# Nanobody design against a Burkholderiaceae OmpA-like domain

The target is an OmpA-like domain-containing protein from Burkholderiaceae.

Target sequence: MLLRGDALFDFDKANLKPAGVRALDEVIDNARGKRFRLVEVAGYTDSIGSDSYNNALSLRRAKSVADYLRAHGLDAERMAVDGFGKSNPVASNATDAGRAQNRRVEIVLEQE

Starting nanobody, numbered sequentially along the chain: QVKLEESGGGSVQTGGSLRLTCAASGRIDSGYAMGWFRQAPGKEREFVSGIRLLSGWTGYADSVKGRFTISRDNAKNTVDLQMNSLKPEDTAIYYCAAKEIEGFMSDIDGEGYWGQGTQVTVSS

A model of the two together, with the target as the first chain:
Amino acid sequence: MLLRGDALFDFDKANLKPAGVRALDEVIDNARGKRFRLVEVAGYTDSIGSDSYNNALSLRRAKSVADYLRAHGLDAERMAVDGFGKSNPVASNATDAGRAQNRRVEIVLEQE
Amino acid sequence: QVKLEESGGGSVQTGGSLRLTCAASGRIDSGYAMGWFRQAPGKEREFVSGIRLLSGWTGYADSVKGRFTISRDNAKNTVDLQMNSLKPEDTAIYYCAAKEIEGFMSDIDGEGYWGQGTQVTVSS
Repeated sequence: MLLRGDALFDFDKANLKPAGVRALDEVIDNARGKRFRLVEVAGYTDSIGSDSYNNALSLRRAKSVADYLRAHGLDAERMAVDGFGKSNPVASNATDAGRAQNRRVEIVLEQE
Repeated sequence: QVKLEESGGGSVQTGGSLRLTCAASGRIDSGYAMGWFRQAPGKEREFVSGIRLLSGWTGYADSVKGRFTISRDNAKNTVDLQMNSLKPEDTAIYYCAAKEIEGFMSDIDGEGYWGQGTQVTVSS
């Protein structure tokens, strides 16, 4: 599943916005009663900025999401958290709309 | 235990292509990442590319982005590295590696598995 970074965080921030909390609460509600063998959480940025800056920001953002999920009842045996920075774009970085799509957190869940 | 076997190495001229394959056997599952490292003479082993077996998420070293493509076949337990536009600086022994994806915020010294390596030589 893909969550838009602009819904989750303010510019240059990794703290969850109220809209981000609501989106994650919905994920938790849909997962209620399920047990997961592995949950992967990955952060991504657009192409603006250095590799080192974007790698660090994307990791902090992915960590914020993962911390929230686990603290609020997501039942996972293993959880992997990664920041991929500006790697793996899903849209063109040449446009504002494409960059907005690239600013995201992806969550993959494998149920037991 | 996981065993890894590389194939597809060899010699090619600058601008050429090679495809490496890593076949995994043993106890490997979706909780692993697989990938490629390389070591040139007198240099430290460096990351080339990796793929997560569950999500399919990929990573590449900057020096190979746009030229190399990693892919997986979970049914065959193989990971391929398509290497295009090869340069002399790509000359190295290429090692397949597999590692468990472990732990929220913990770097556990888990079992890492390495293949024997396959030589890639790119001539001018």

All structures and outcomes here are computed, and none has been checked by experiment.

## Round 1: p.Trp57Phe + p.Thr58Ala + p.Lys99Gly + p.Gly103Ser

In the binder's CDR2, Trp57 lies against target Glu40, Val41, Ala42, Phe84, Glu106 and Val108 and hydrogen-bonds to Glu106, while Thr58 makes a backbone hydrogen bond to target Asn88. Lys99 and Gly103, in CDR3, have no lasting contact.

The variant comes out ahead of the starting design in the prediction and becomes the baseline. Phe57 covers the same patch except Val41, without the hydrogen bond. Ala58 only grazes the target, and Gly99 stays free. Ser103 hydrogen-bonds to the backbone of target Val81, as does the backbone of binder Glu102, and binder Phe104 settles against target Asp82. Closer pairing of CDR3 with this strand may help, but the changes cannot be separated here.

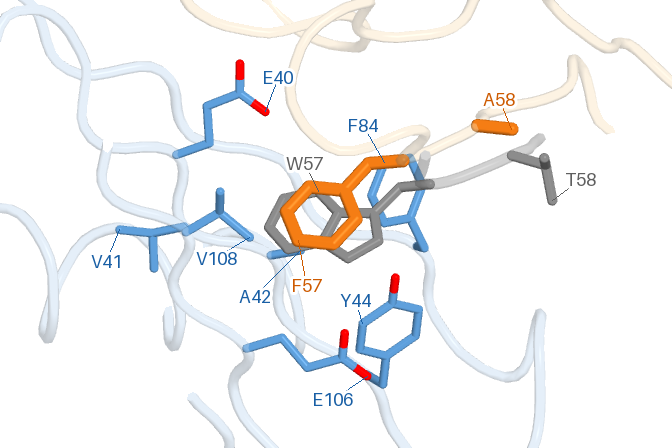
The p.Trp57Phe and p.Thr58Ala changes near target Glu40, Phe84 and Val108, with old side chains gray, new ones orange and target residues blue. In every panel, a dashed line is a polar contact in that particular model; only those that persist from model to model count as bonds in the text.

## Round 2: p.Asp29Tyr + p.Ser103Asp

Binder Asp29, in CDR1, forms a salt bridge with target Arg37, and Ser103 bonds to the target's Val81 backbone.

This pair comes out behind in the prediction. Tyr29 finds no stable partner, and Asp103 brings a negative charge close to target Asp82. The lost salt bridge, the repulsion or both could be responsible.

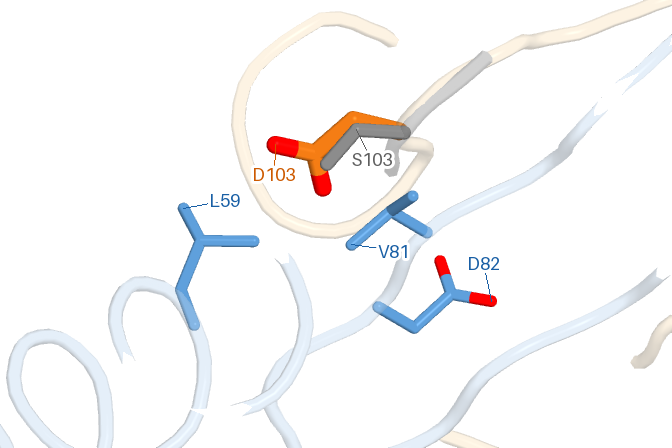
The p.Ser103Asp change with target Leu59, Val81 and Asp82.

## Round 3: p.Phe57Gly

The ring of binder Phe57 rests on target Glu40, Ala42, Phe84, Glu106 and Val108.

Without it, the design falls behind in the prediction. Gly57 merely brushes target Tyr44 and Phe84, binder Ser55 leaves target Val108, and Ser103 loses its hydrogen bond. The ring probably both covers this face of the sheet and steadies contacts beyond it.

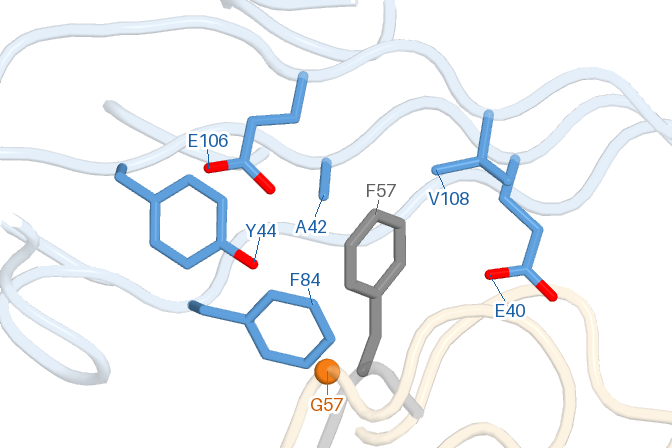
The p.Phe57Gly change with target Ala42, Tyr44, Phe84 and Val108.

## Round 4: p.Phe104Gly

Binder Phe104, in CDR3, leans on target Asp82 and Phe84 and makes a backbone hydrogen bond to Asp82.

The prediction puts the change ahead, and it joins the baseline. Gly104 keeps the hydrogen bond, and the binder's neighboring Met105 now lies against target Phe84. The ring appears dispensable: removing it may let the loop settle while the next residue takes over the hydrophobic contact.

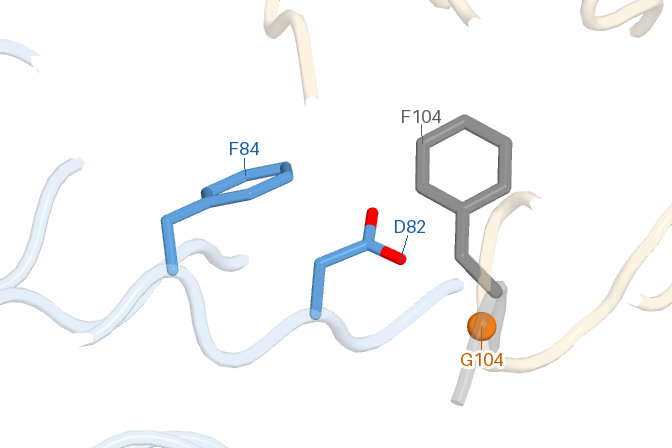
The p.Phe104Gly change with target Asp82 and Phe84.

## Round 5: p.Gly31Asn

Binder Gly31, in CDR1, hydrogen-bonds through its backbone to target Arg78.

Asparagine comes out behind in the prediction. It touches target Leu38 and Arg78, but the hydrogen bond is gone. A side chain here may keep the backbone from approaching as glycine allows.

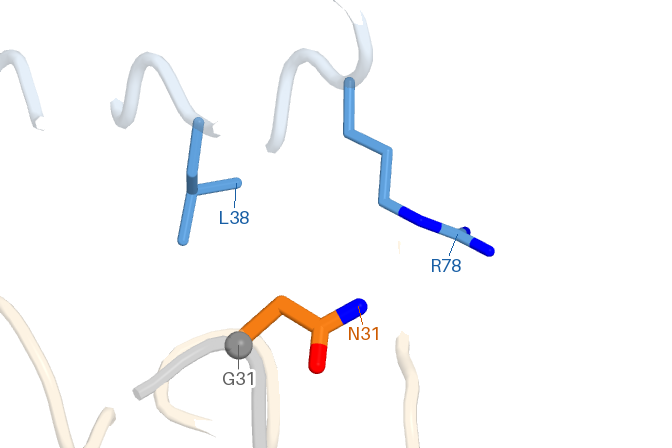
The p.Gly31Asn change with target Leu38 and Arg78.

## Round 6: p.Ser30Trp + p.Ala58Asp

Binder Ser30, in CDR1, hydrogen-bonds to target Glu110. Ala58 sits at the fringe of the interface, by target Phe84 and Asn88.

The variant lands far behind in the prediction, with no reliable placement on the target. Tryptophan may be too large for the serine's polar site, and aspartate adds charge near a largely acidic surface, but neither explanation can be checked against contacts.

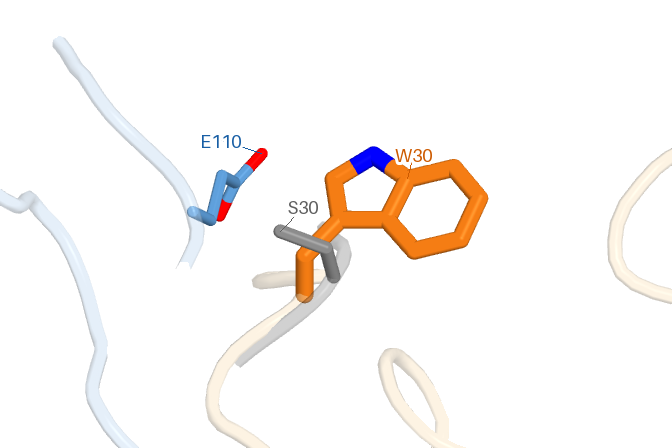
The p.Ser30Trp change with target Glu110.

## Round 7: p.Ser30Asp + p.Phe57Met

Binder Ser30 bonds to target Glu110, and Phe57 covers the patch around target Ala42, Phe84 and Val108.

In the prediction these changes come out far behind, and the binding mode is uncertain. Asp30 would face another carboxylate, while Met57 would replace a flat ring with a flexible chain. Either could unsettle the interface.

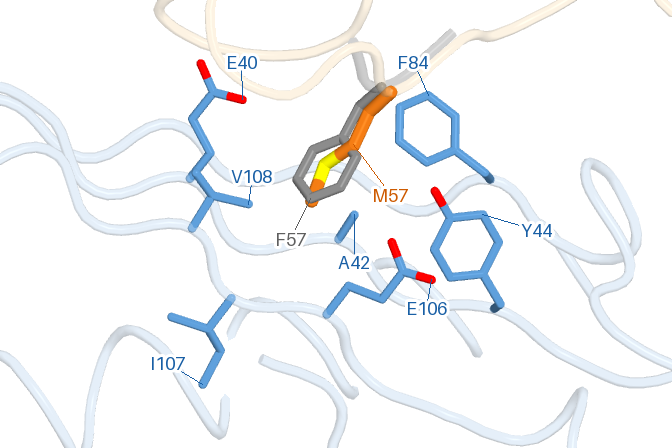
The p.Phe57Met change with target Glu40, Ala42, Phe84 and Val108.

## Round 8: p.Phe57Trp

This change restores the starting residue where binder Phe57 lies between target Glu40, Phe84 and Glu106.

Tryptophan comes out behind in the prediction. It regains target Val41 and the Glu106 hydrogen bond and also reaches Ile107, but binder Ser103 loses its bond to target Val81. The larger ring may shift the binder enough to disturb CDR3, so broader contact need not mean a better fit.

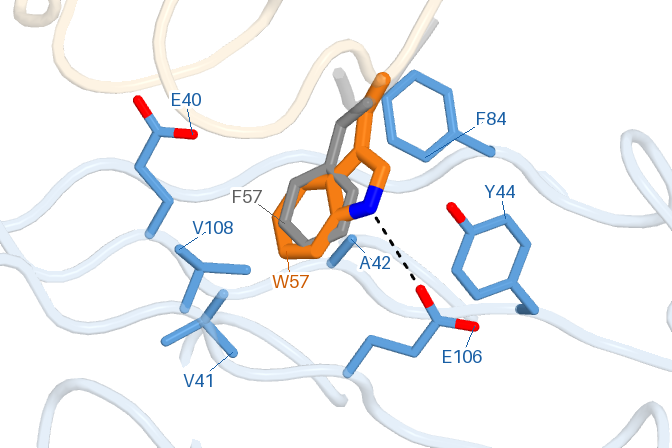
The p.Phe57Trp change with target Val41, Phe84, Glu106 and Val108.

## Round 9: p.Ala58Thr

Binder Ala58, which only skims target Phe84 and Asn88, returns to the starting threonine.

The prediction places this reversion behind the baseline. Thr58 hydrogen-bonds to target Asn88 through both backbone and side chain, so the contacts do not explain the result.

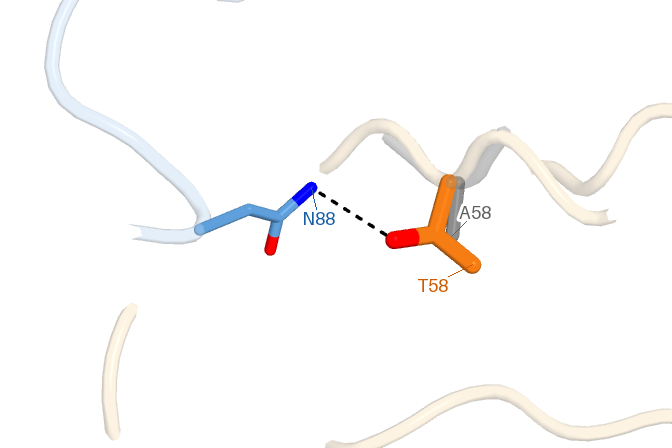
The p.Ala58Thr change with target Asn88.

## Round 10: p.Ser55Gly + p.Met105Leu

Binder Ser55, in CDR2, hydrogen-bonds to target Glu40 and touches Val108. Met105, in CDR3, rests on target Phe84.

Together the changes come out ahead in the prediction, and both enter the baseline. Gly55 bonds to Glu40 through its backbone, Leu105 keeps the Phe84 contact, and binder Arg52 gains contact with target Ala80. Glycine may ease the CDR2 turn, and leucine may offer a less mobile hydrophobic surface, though neither is tested alone.

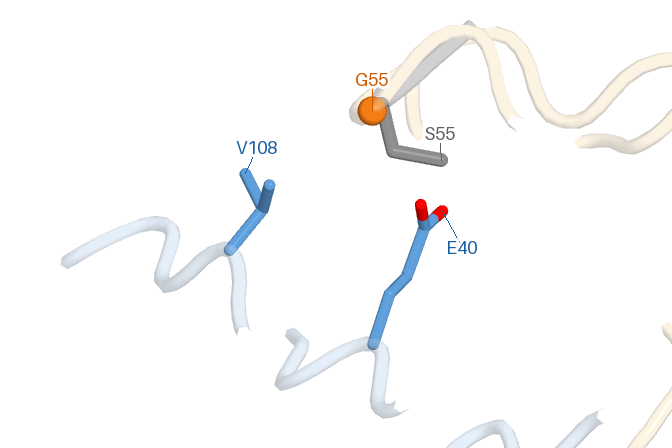
The p.Ser55Gly change with target Glu40 and Val108.

## Round 11: p.Asp29Glu + p.Ser103Arg

Binder Asp29 pairs with target Arg37, and Ser103 bonds to the backbone of target Val81.

The result is far behind in the prediction. Neither new residue holds a contact, although Glu29 keeps the negative charge. The backbone bonds from binder Gly31 to target Arg78 and from binder Gly104 to target Asp82 also disappear. One or both longer side chains probably push the binder out of register.

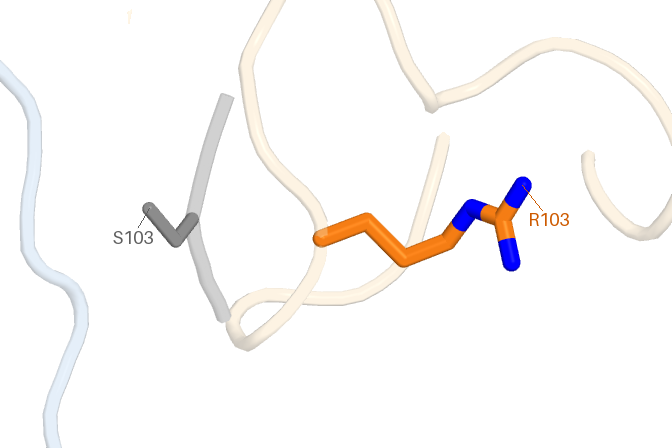
The p.Ser103Arg change, with the old binder laid onto the new pose and no target residue close enough to draw.

## Round 12: p.Arg52Asn

Binder Arg52, in CDR2, forms a salt bridge with target Asp82 and lies against Glu40 and Ala80, with the like charge of target Arg78 nearby.

This single change leaves the design far behind in the prediction, with no dependable pose. Asparagine is short and neutral, so it probably supplies neither the reach nor the charge that suits the space between the target's acidic residues.

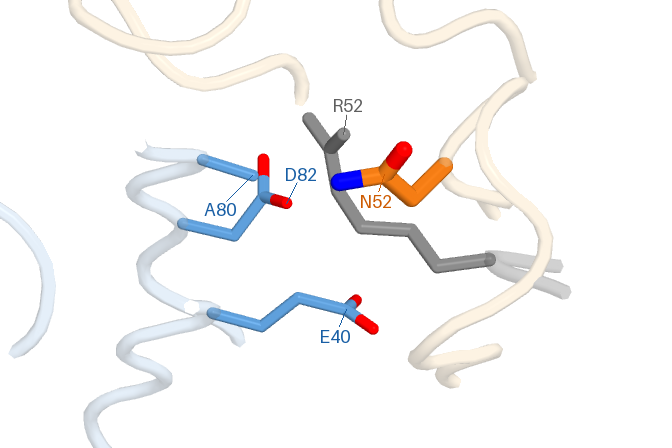
The p.Arg52Asn change with target Glu40, Ala80 and Asp82.

## Round 13: p.Asp29Glu + p.Leu54Arg + p.Phe57Ile + p.Gly59Arg

Binder Asp29 pairs with target Arg37. In CDR2, Leu54 nestles among target Leu38, Glu40, Val108 and Glu110, Phe57 covers the adjoining patch, and Gly59 grazes target Phe84.

The combination comes out far behind in the prediction and cannot be placed with confidence. It alters both of CDR2's main hydrophobic contacts, a plausible cause, but no single change can be blamed.

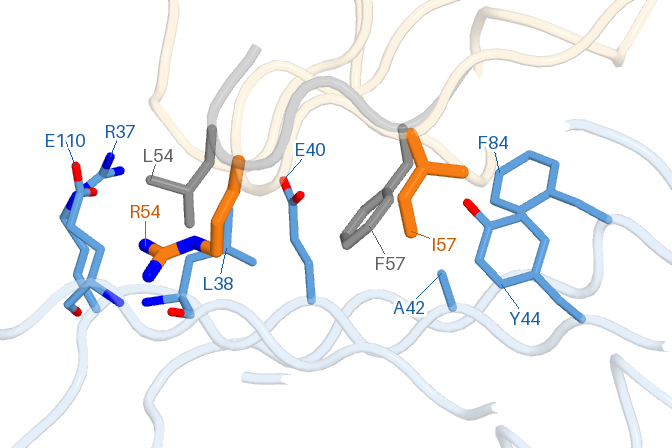
The p.Leu54Arg and p.Phe57Ile changes, with the variant laid onto the earlier design's pose, near target Leu38, Glu40, Phe84 and Glu110.

## Round 14: p.Gly31Leu + p.Gly55Ser + p.Ala58Gly + p.Leu105Tyr

Binder Gly31 and Gly55 make backbone hydrogen bonds to target Arg78 and Glu40, respectively. Ala58 hardly meets the target, and Leu105 lies on target Phe84.

Far behind in the prediction, this variant has no trustworthy pose. Ser55 was compatible with earlier baselines, and round 5 makes the side chain at position 31 a suspect, but the contributions remain unresolved.

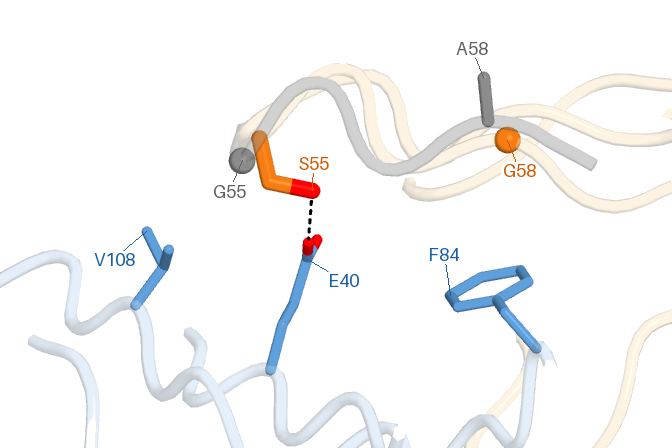
The p.Gly55Ser and p.Ala58Gly changes with target Glu40, Phe84 and Val108.

## Round 15: p.Phe57Leu

Binder Phe57 spans the target's Ala42, Phe84 and Val108 and the flanking Glu40 and Glu106.

Leucine comes out far behind in the prediction, and the complex has no well-defined arrangement. Hydrophobicity alone seems insufficient, and a branched side chain may fit poorly where a flat ring lies. Size is not the whole explanation, since glycine kept a pose on an earlier baseline.

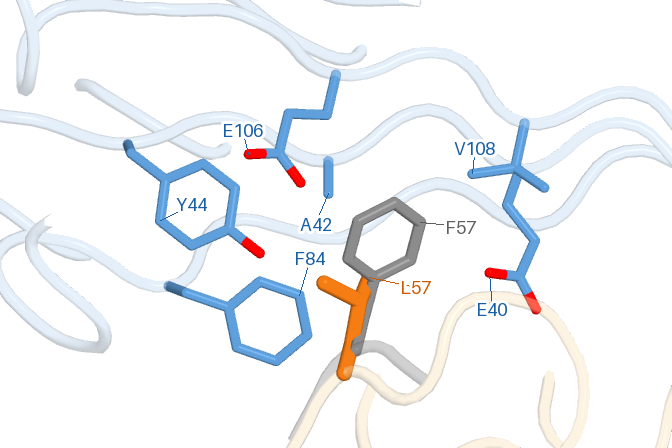
The p.Phe57Leu change with target Glu40, Ala42, Phe84 and Val108.

## Round 16: p.Ala58Tyr

Binder Ala58 makes only glancing contact with target Phe84 and Asn88.

Tyrosine comes out about level in the prediction, so the baseline keeps alanine. Tyr58 lies against target Asn88 and makes a backbone hydrogen bond to it, while binder Arg52 loses contact with target Ala80. This edge evidently has room for a ring, but as with threonine, engaging Asn88 brings no predicted advantage.

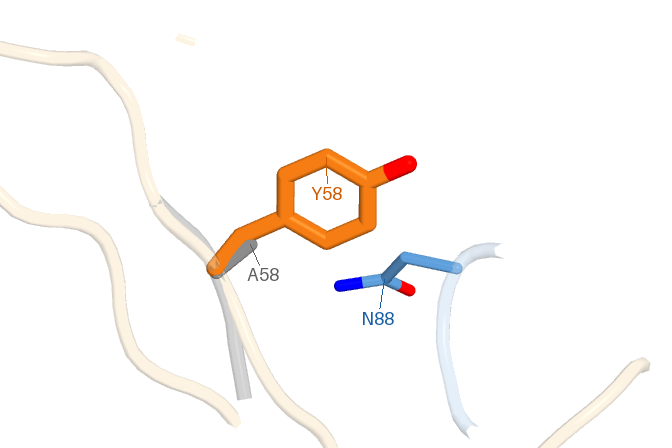
The p.Ala58Tyr change with target Asn88.

## Round 17: p.Gly31Ser + p.Arg52Met

Binder Gly31 bonds to target Arg78, and Arg52 combines contact on target Glu40 and Ala80 with its salt bridge to Asp82.

The prediction puts the pair behind. Ser31 bonds to target Arg37 instead, and Met52 fills the arginine's place without a salt bridge. In CDR3, Ser103 loses its bond and Gly104 switches from target Asp82 to the Val81 backbone. Methionine's length may preserve a pose where asparagine could not, but either change could account for the decline.

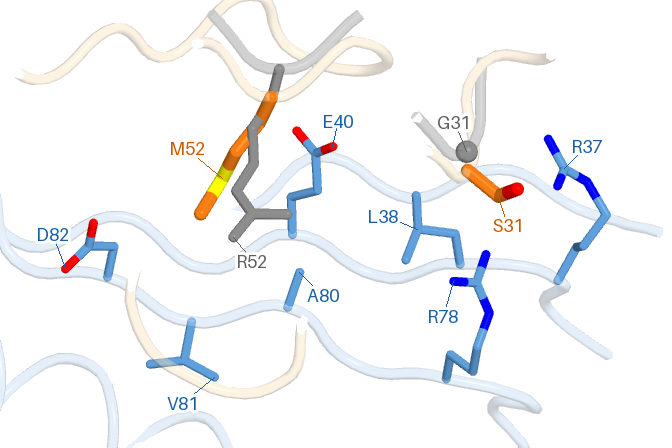
The p.Arg52Met and p.Gly31Ser changes with target Arg37, Glu40, Arg78 and Asp82.

## Round 18: p.Arg52Met + p.Gly55Tyr

Binder Arg52 pairs with target Asp82, and the Gly55 backbone bonds to target Glu40.

This variant comes out far behind in the prediction. Met52 touches target Glu40, Ala80, Val81 and Asp82, while Tyr55 keeps the backbone bond and reaches target Val108. However, the salt bridge at position 52 goes, along with the hydrogen bonds of binder Gly31, Ser103 and Gly104. The binder seems to shift, and new contacts, including a salt bridge from its Asp29 to target Arg78, do not compensate.

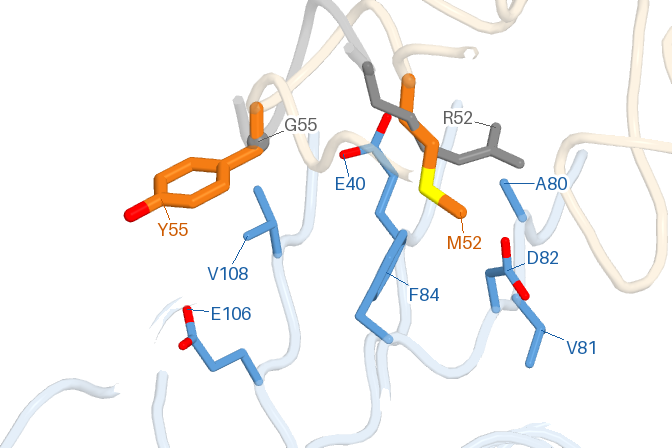
The p.Arg52Met and p.Gly55Tyr changes with target Glu40, Asp82 and Val108.

## Round 19: p.Gly31Pro

Binder Gly31 meets target Arg78 through a backbone hydrogen bond.

With proline, the design comes out behind in the prediction. Pro31 only brushes target Leu38, and the bond is lost, as it is with asparagine and serine. This suggests that the contact depends on glycine's small size or backbone freedom.

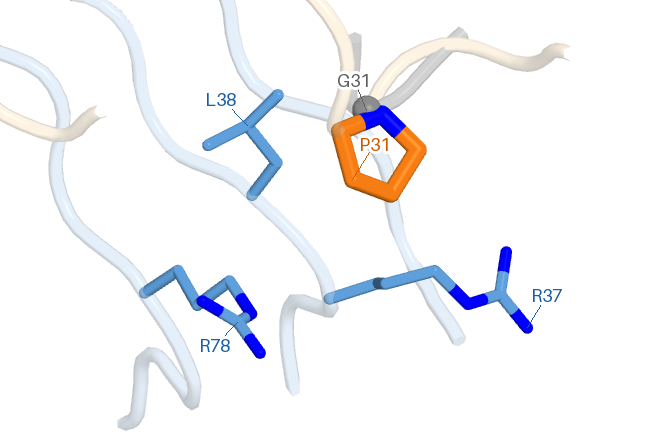
The p.Gly31Pro change with target Arg37, Leu38 and Arg78.

## Final design and what the target wants

The best design is the baseline from round 10, which comes out far ahead of the start in the prediction and has a confidently modelled interface. It carries p.Ser55Gly + p.Trp57Phe + p.Thr58Ala + p.Lys99Gly + p.Gly103Ser + p.Phe104Gly + p.Met105Leu.

Final sequence: QVKLEESGGGSVQTGGSLRLTCAASGRIDSGYAMGWFRQAPGKEREFVSGIRLLGGFAGYADSVKGRFTISRDNAKNTVDLQMNSLKPEDTAIYYCAAGEIESGLSDIDGEGYWGQGTQVTVSS

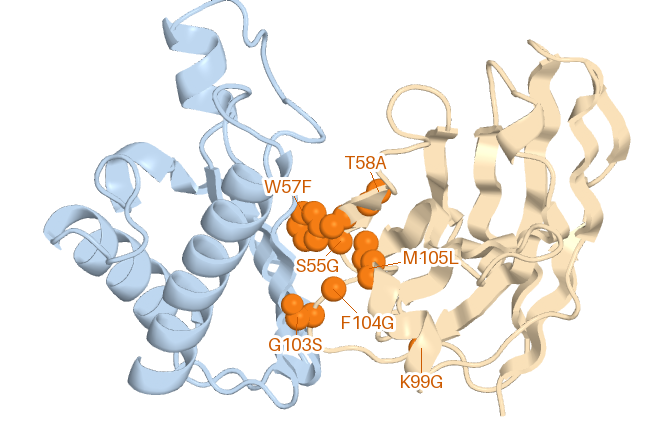
The whole final complex, with the target pale blue, the binder pale orange and side chains that differ from the start as orange spheres.

The predictions favor a binder whose CDR2 covers the target's sheet. Position 57 does best with phenylalanine over target Ala42, Phe84 and Val108, and position 52 with a long, positive arginine reaching target Asp82. Leu54 and Gly55 complete this surface around target Glu40, though neither is varied alone. Alanine suffices at position 58.

On either side, the predictions favor small residues and close backbone contact. In CDR1, Gly31 bonds to target Arg78, while Asp29 and Ser30 meet target Arg37 and Glu110. In CDR3, Glu100 pairs with target Arg78, Glu102, Ser103 and Gly104 hydrogen-bond along target Val81 and Asp82, and Leu105 covers target Phe84.

The predictions disfavor replacing Gly31, Arg52 or Phe57 with the residues tried, and putting a ring back at position 104. Bulky or charged residues at positions 30 and 103 also look unfavorable, although that evidence comes only from combined changes. Extra contacts are no guarantee of a predicted gain, especially when they cost the hydrogen bonds along the target's strand.